# Fitting a minibinder to a cyclic nucleotide-binding domain-containing protein

A protein surface that mixes aromatic rings, charged side chains and exposed backbone poses an awkward chemical problem: a binder has to cover the greasy parts while compensating polar groups for the water they lose. Our target, a cyclic nucleotide-binding domain-containing protein, presents such a surface to an 88-residue minibinder.

Target sequence: MADSISLADKLATFGDYWSPRTITTFNDCDVMVVKVKGEFTWHKHDDTDDFFLVLKGHLDIEMRDRTVTLGPGELYVVPKGVEHRPVAREEVHLMLIEPTGTPNTGDTATAAARKLA

Starting binder: GPENYDPDEFEENLARHVAMYKAYKRKGDLNQARIAAENVILPNVEDFAEAVKVRPKAEQRRHARFLKRLLPPELEPFFRTFERLLAQ

This is the structural model for those sequences.
Amino acid sequence: MADSISLADKLATFGDYWSPRTITTFNDCDVMVVKVKGEFTWHKHDDTDDFFLVLKGHLDIEMRDRTVTLGPGELYVVPKGVEHRPVAREEVHLMLIEPTGTPNTGDTATAAARKLA
Amino acid sequence: GPENYDPDEFEENLARHVAMYKAYKRKGDLNQARIAAENVILPNVEDFAEAVKVRPKAEQRRHARFLKRLLPPELEPFFRTFERLLAQ
């Protein structure tokens, strides 16, 4: 049982896309890692900000009026209520932080329970 | 690599994304449904095939039956893609 968490080791245990794994918790938030590739659906979170930290690759976060591009070691927080779409032209590894129970689409009807990594 | 992946986790992920696809269709949001299918479901079907390919043939058949039952009829071509990749 390790006292620290290796993000790389956790990411090596799964290969599916768009399915965040909770690796630990911090206060009322899940800290998660995820692999992504392609374009996700447009979504927003009315009550929570959306945190993206890139670990590998380059992620475009498209918003209706602009796009933010993140490379390794860069982060961006999409403010609550702002519609956005993550776009990955290659496999991208991310760390996400969000309040426990946040739906991945911003809509509980389409959300799935988080998996622990 | 694919030898370290658990194909049952792919099944769970695919089920969630097919549910998302169906929810968009029920809402009449056909553009978002198309995006969910082409940009989320299909790439995961392709990587699912890679994870399944390294498993015993009996397991491969079980996972193939799951995927065939999971996909709605209009996404049957994604099942054919899965089968083609398995055969390589």
């Amino acid at each position: 049982m390790a006292d620290s968490i290796s993000l790389a080791d956790k990411l090596a245990t799964f290969g599916d896309y768009w399915s965040p794994r909770t690796i630990t918790t911090f206060n009322d938030c899940d800290v998660m890692v995820v692999k992504v590739k392609g374009e996700f659906t447009w979504h927003k979170h009315d009550d929570t900000d959306d945190f993206f930290l890139v670990l590998k690759g380059h992620l475009d976060i498209e918003m209706r009026d602009r796009t933010v591009t993140l490379g390794p070691g860069e982060l961006y927080v999409v403010p609550k209520g702002v519609e956005h779409r993550p776009v990955a032209r290659e496999e991208v590894h991310l760390m996400l932080i969000e309040p426990t129970g946040t739906p991945n689409t911003g809509d509980t009807a389409t959300a799935a329970a988080r998996k622990l990594a | 690599g694919p030898e370290n992946y658990d194909p049952d986790e792919f099944e769970e992920n695919l089920a969630r994304h097919v549910a998302m696809y169906k929810a968009y269709k029920r809402k009449g949001d056909l553009n978002q449904a198309r995006i969910a299918a082409e940009n989320v479901i299909l790439p995961n079907v392709e990587d699912f095939a890679e994870a399944v390919k390294v498993r015993p043939k009996a397991e491969q058949r079980r996972h193939a039956r799951f995927l065939k039952r999971l996909l709605p009829p209009e996404l049957e071509p994604f099942f054919r893609t899965f089968e083609r990749l398995l055969a390589q």

Every gain, loss and tie below, like every structure, is computed rather than measured. Each trial makes one edit to the reference, the best binder so far, and only improvements carry forward. The starting design cannot be placed reliably on the target, so what its residues touch is unknown.

## The first helix and the loop before it

Problem: M20D puts a short acid in place of the binder's hydrophobic Met20, in helix 1. Is the prediction better, worse or a tie?

Solution: Worse. The variant has no dependable pose either, but the position may prefer a nonpolar side chain.

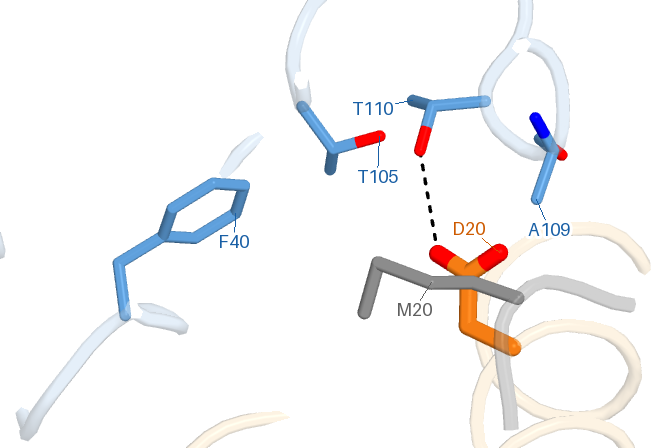
M20D, with the old side chain in gray, the new in orange, and target Phe40, Thr105, Ala109 and Thr110 in blue. Each close-up shows one of several predicted models, with close polar atoms joined by dashes; the text goes by what most predictions agree on, which may be fewer bonds.

Problem: Imagine a binder that differs only by Y24T, trading a helix 1 phenol for a small alcohol. How does its predicted affinity compare?

Solution: Lower than the reference. Threonine keeps a hydroxyl, so the ring or its reach may be what matters.

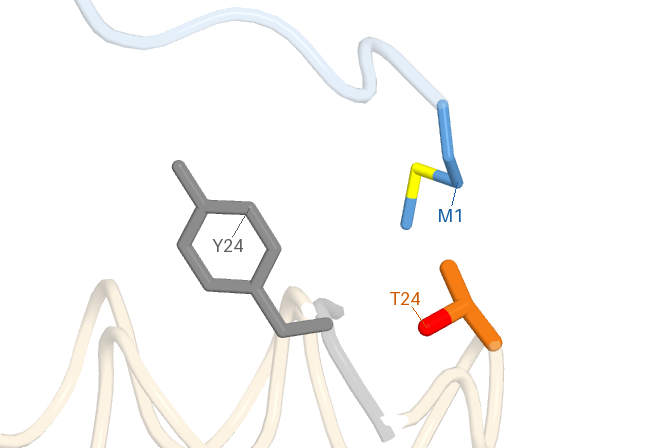
Y24T near target Met1, with the old binder laid onto the new pose.

Problem: N13H replaces an amide in helix 1 with an imidazole ring. Is the swap expected to improve our hit?

Solution: No, it is a setback. Histidine can also form hydrogen bonds, but perhaps with unsuitable geometry here.

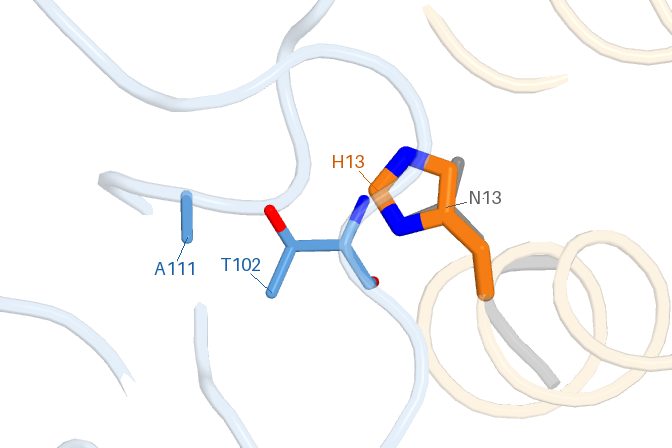
N13H near target Thr102 and Ala111, with the old binder overlaid on the new pose.

Problem: Y5T removes an aromatic ring from the binder's opening loop. Which tag does the prediction earn: better, worse or tie?

Solution: Worse. Lost packing surface is a plausible cause, though no trustworthy contacts confirm it.

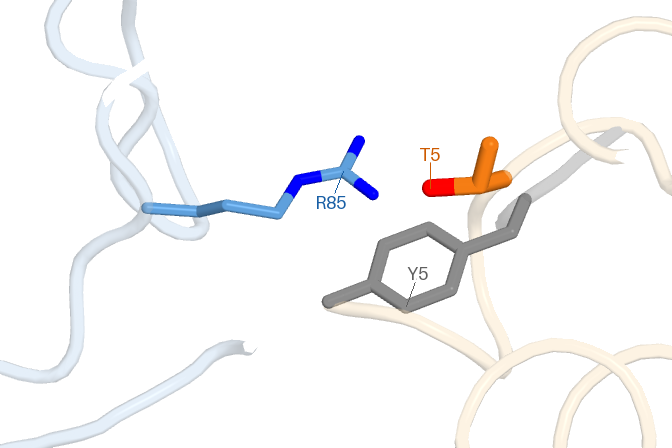
Y5T near target Arg85, with the old binder overlaid on the new pose.

## The second helix and its neighbors

Problem: Suppose the only edit is Q32F, turning a polar helix 2 residue aromatic. What happens to modelled affinity?

Solution: It falls. Phenylalanine adds bulk and gives up side-chain hydrogen bonding, and either could be responsible.

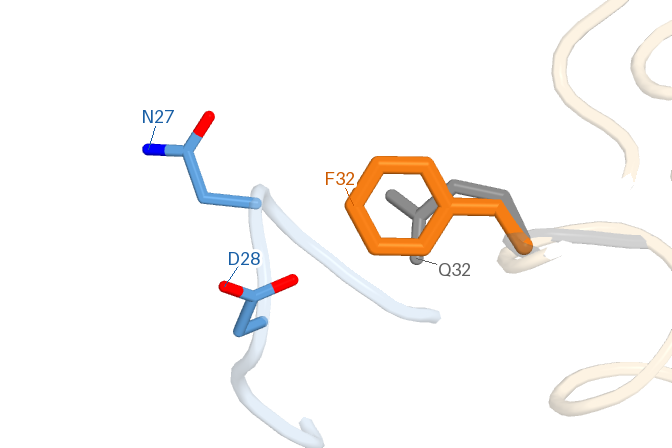
Q32F near target Asn27 and Asp28, with the old binder overlaid on the new pose.

Problem: N39Y gives helix 2 a large ring in place of a compact amide. Does that improve the prediction?

Solution: No, it loses ground. The pose remains uncertain, but there may be little room at this position.

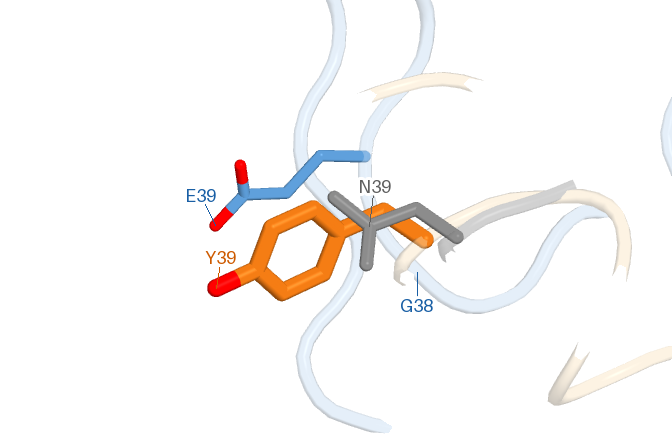
N39Y beside target Gly38 and Glu39.

Problem: Y5W enlarges the ring in the binder's opening loop. Is the computed result better, worse or a tie?

Solution: A tie, so Tyr5 stays. Taken with Y5T, this suggests that the position favors an aromatic side chain.

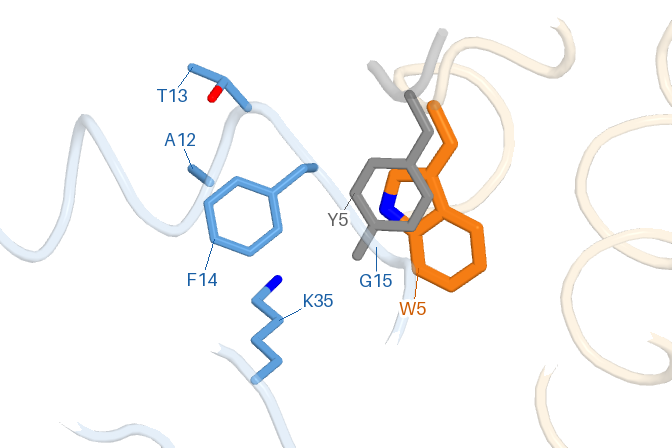
Y5W with target Ala12, Thr13, Phe14, Gly15 and Lys35.

Problem: Picture the reference with M20V, a shorter, branched hydrophobe in helix 1. How does predicted affinity compare?

Solution: It is lower. Being nonpolar is apparently not enough, and methionine's length or flexibility may count too.

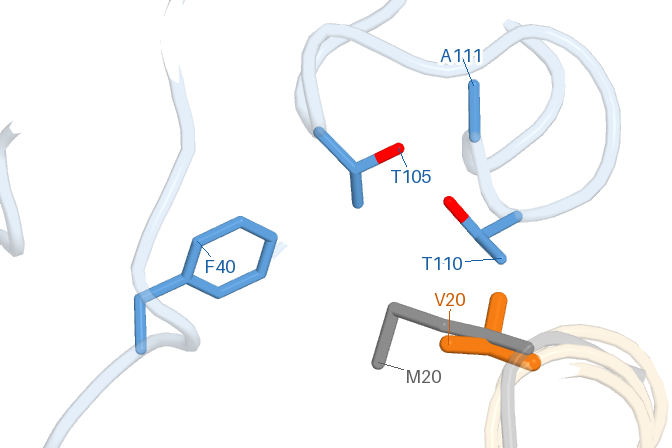
M20V with target Phe40, Thr105, Thr110 and Ala111.

Problem: I35V trims one carbon from a helix 2 side chain. Would we expect a better hit?

Solution: No, it is a lateral change, and Ile35 stays. The valine does rest against target Thr41 in the model, and its similar branched shape may explain the tie.

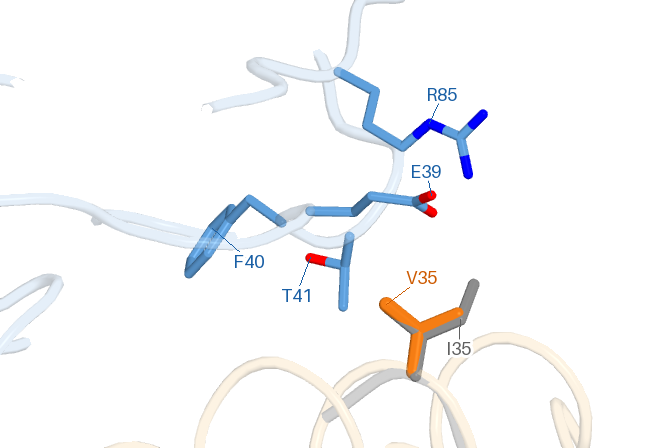
I35V with target Glu39, Phe40, Thr41 and Arg85.

Problem: M20A cuts the binder's Met20 back to a methyl group. Better, worse or tie in the prediction?

Solution: Worse. Aspartate, valine and alanine all lack methionine's reach, which strengthens the case for a long side chain.

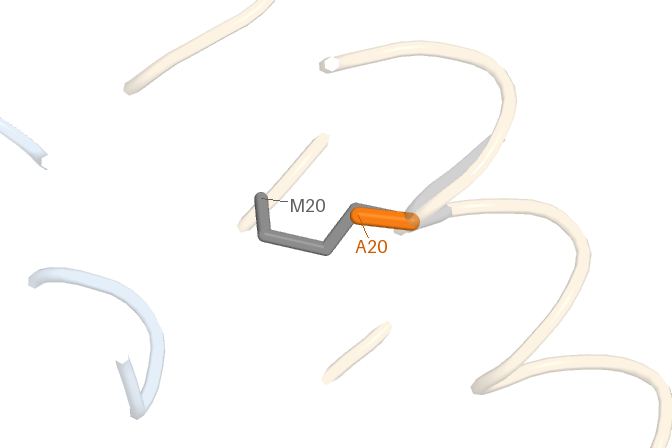
M20A, with the old binder overlaid on the new pose and no target residue close enough to draw.

Problem: Imagine that N44V alone replaces a helix 2 amide with a branched hydrocarbon. Where does computed affinity land?

Solution: Below the reference. Valine's side chain cannot form hydrogen bonds, a possible cause that the uncertain pose leaves open.

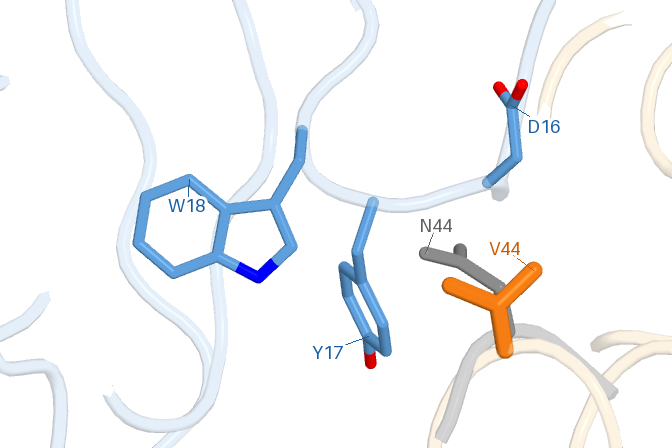
N44V with target Asp16, Tyr17 and Trp18.

Problem: N13R puts a long, positive side chain in helix 1. Is this variant a predicted improvement?

Solution: No, a step back. Both histidine and arginine outsize asparagine, so a compact polar group may fit best.

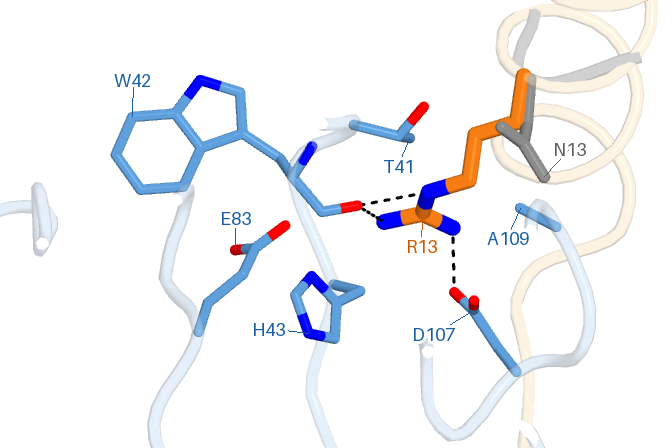
N13R near target Thr41, Trp42, His43 and Glu83, with the old binder overlaid on the new pose.

Problem: N39G removes the side chain of Asn39 from helix 2 of the binder. How should we tag the prediction: better, worse or tie?

Solution: Better, by a large margin, and this becomes the reference. The binder now has a well-defined pose, with the backbone of Gly39 hydrogen-bonded to target Trp18. Glycine usually costs a helix some stability, but here it probably lets the main chain approach the target closely. That would also explain why tyrosine fares poorly.

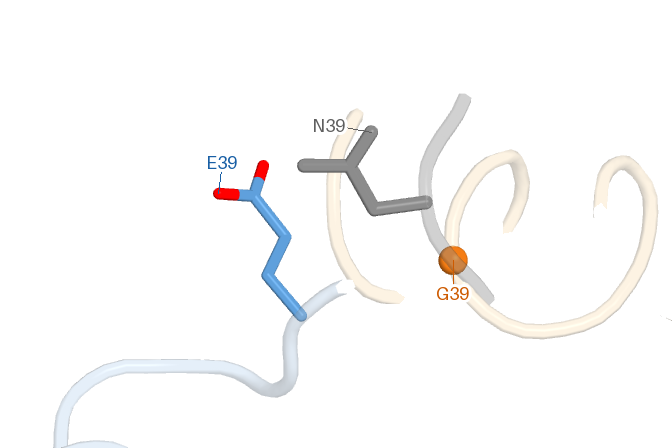
N39G beside target Glu39.

Problem: Binder Ile35 lies against target Glu39, Phe40 and Thr41. With I35R bringing a positive charge to this part of helix 2, how does predicted affinity compare?

Solution: Far lower than the reference, and the pose becomes unreliable. Despite the nearby acid, this spot seems to need compact hydrophobic packing, which isoleucine and valine can supply.

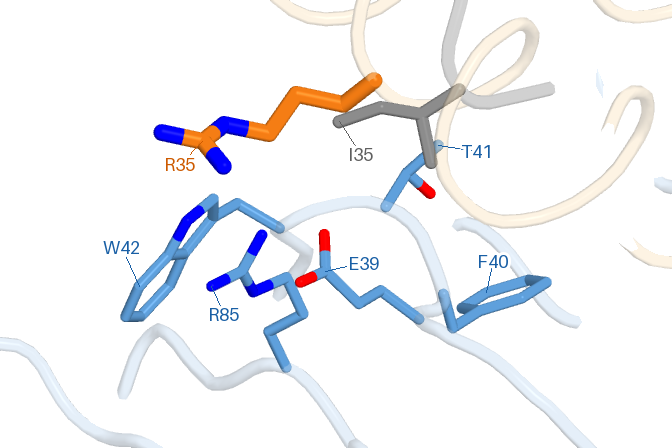
I35R with target Glu39, Phe40, Thr41, Trp42 and Arg85.

## Around target Asp16 and Trp42

Problem: Binder Phe10, in helix 1, touches target Asp16. Does F10M, exchanging its ring for a flexible thioether, improve our hit in the model?

Solution: Yes, and the edit carries forward. Met10 still touches target Asp16, while the contacts around it shift. Binder Tyr5 leaves target Asp16 and meets Phe14, binder Asn13 settles against Asp16, and binder Glu9 no longer sits near that like charge.

There are costs: binder Asn4 loses a hydrogen bond to the backbone of target Ala12, and binder Arg16 approaches the similarly positive target Lys115. On balance, a pliable side chain may help this end of the binder seat more comfortably.

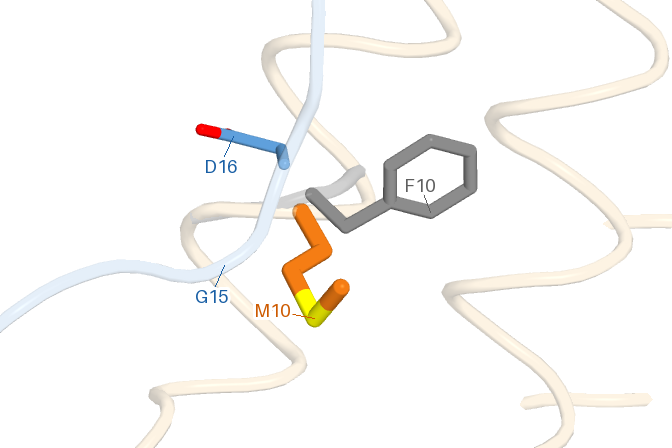
F10M with target Gly15 and Asp16.

Problem: Binder Gln32 contacts target Thr41 and Trp42 and hydrogen-bonds to the latter's backbone. Q32N shortens it by one carbon. Is the forecast better, worse or a tie?

Solution: A tie, so Gln32 stays. Asparagine keeps those interactions, and binder Ile35 gains contact with target Phe40. Given the result with phenylalanine, the amide seems more important than its exact reach.

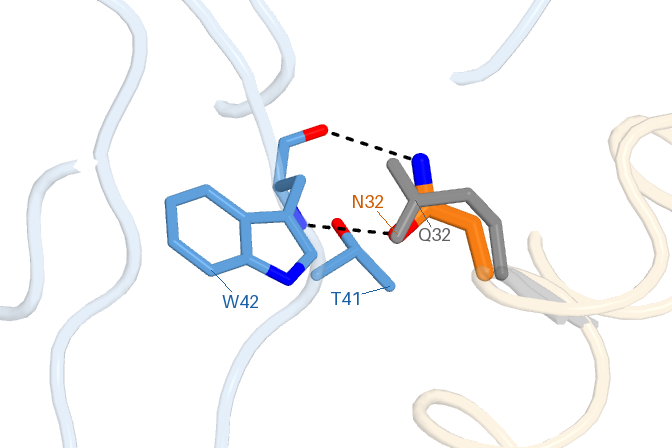
Q32N with target Thr41 and Trp42.

## Around target Tyr17 and Trp18

Problem: Binder Asp47, in helix 2, leans on target Tyr17. If D47A strips away its carboxylate, how does expected affinity compare?

Solution: It is higher, making this the new reference. Ala47 keeps the contact with target Tyr17. Alanine probably helps by favoring the helix and avoiding a partly buried charge beside the ring.

Elsewhere, binder Tyr5 reaches target Thr13, while binder Asn13 touches target Ser19 and trades its hydrogen bond to the Tyr17 backbone for one to Asp16. Hydrogen bonds from binder Arg16 to target Ser19 and from binder His17 to the target Trp18 backbone disappear, so the effect may not be purely local.

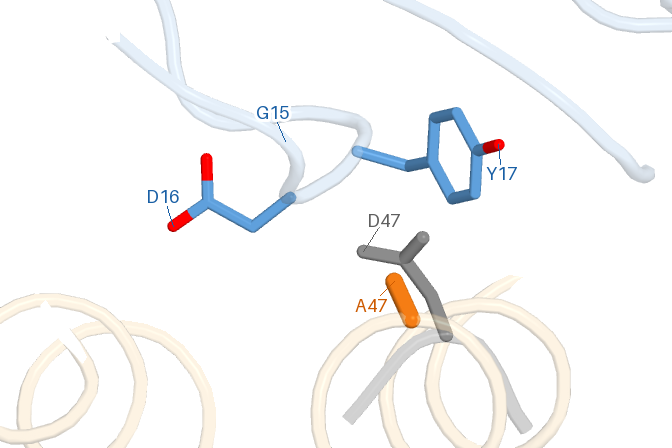
D47A with target Gly15, Asp16 and Tyr17.

Problem: Binder Val40, in helix 2, nestles against target Trp18 and Phe40. Is the extra carbon of V40I predicted to improve our hit?

Solution: No, it is a sideways move, and Val40 stays. Isoleucine meets the same residues. Binder Asn13 switches its hydrogen bond from target Asp16 back to the Tyr17 backbone, and binder His17 loses its bonds to that backbone and target Ser19. These losses may offset any added packing.

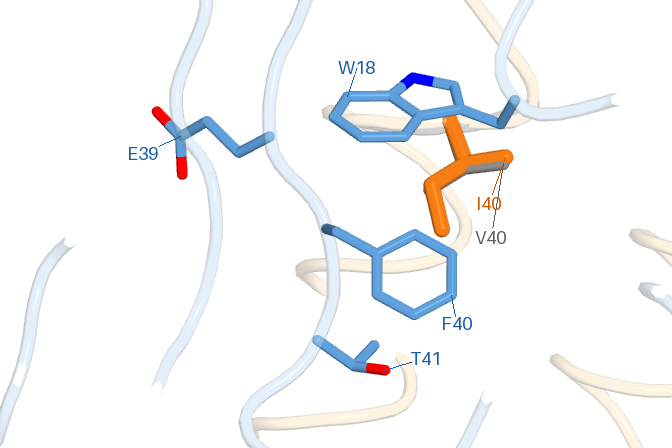
V40I with target Trp18, Glu39, Phe40 and Thr41.

## The target helix around Arg114

Problem: Binder Arg16, in helix 1, lies against target Arg114. R16Q substitutes a neutral amide. Better, worse or tie, as computed?

Solution: A tie, so Arg16 stays. Glutamine instead touches target Ala112 and Ala113 and hydrogen-bonds to the Ala113 backbone, apparently an even exchange.

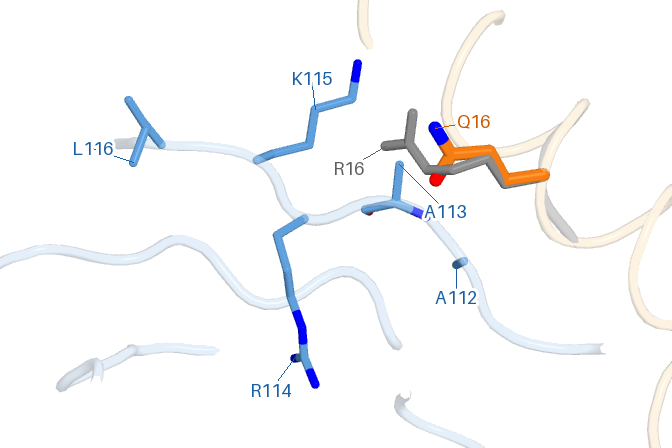
R16Q with target Ala112, Ala113, Arg114, Lys115 and Leu116.

## The whole interface

The best design combines N39G, F10M and D47A. It ranks far above the start and has a confidently predicted interface.

Final binder: GPENYDPDEMEENLARHVAMYKAYKRKGDLNQARIAAEGVILPNVEAFAEAVKVRPKAEQRRHARFLKRLLPPELEPFFRTFERLLAQ

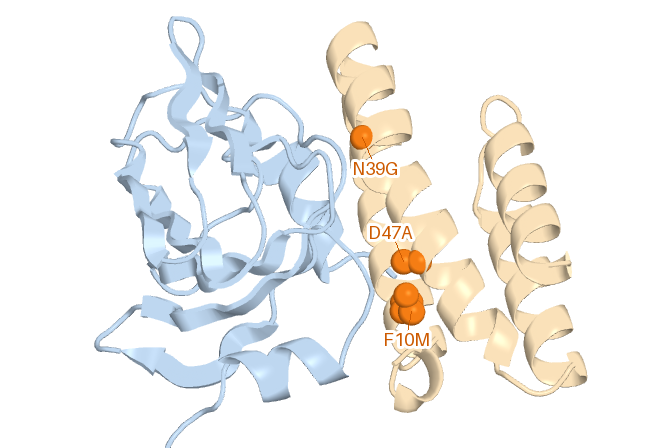
The final complex, with the target in pale blue, the binder in pale orange and the side chains that differ from the start as orange spheres.

Above all, the predictions favor glycine at binder position 39, where the final model has backbone hydrogen bonds to target Trp18 and the main chain of Glu39. Around it they favor branched hydrophobes, isoleucine or valine, at binder positions 35 and 40, covering target Trp18, Phe40 and Thr41. Flexible methionines suit binder positions 20 and 10, against target Phe40 and Asp16 respectively, and a small, neutral Ala47 suits target Tyr17.

Aromatic side chains are preferred at binder position 5, along target Thr13 to Gly15, and at position 24, where tyrosine also hydrogen-bonds to target Thr41. Amides at binder positions 13, 32 and 44 supply hydrogen bonds to target Asp16 and the backbones of Trp42 and Tyr17. Binder position 16 accepts either arginine or glutamine.

On the binder, the predictions argue against bulk at 13 or 39, short side chains at 5, 20 or 24, hydrophobic replacements for the amides at 32 and 44, arginine at 35 and an acid at 47.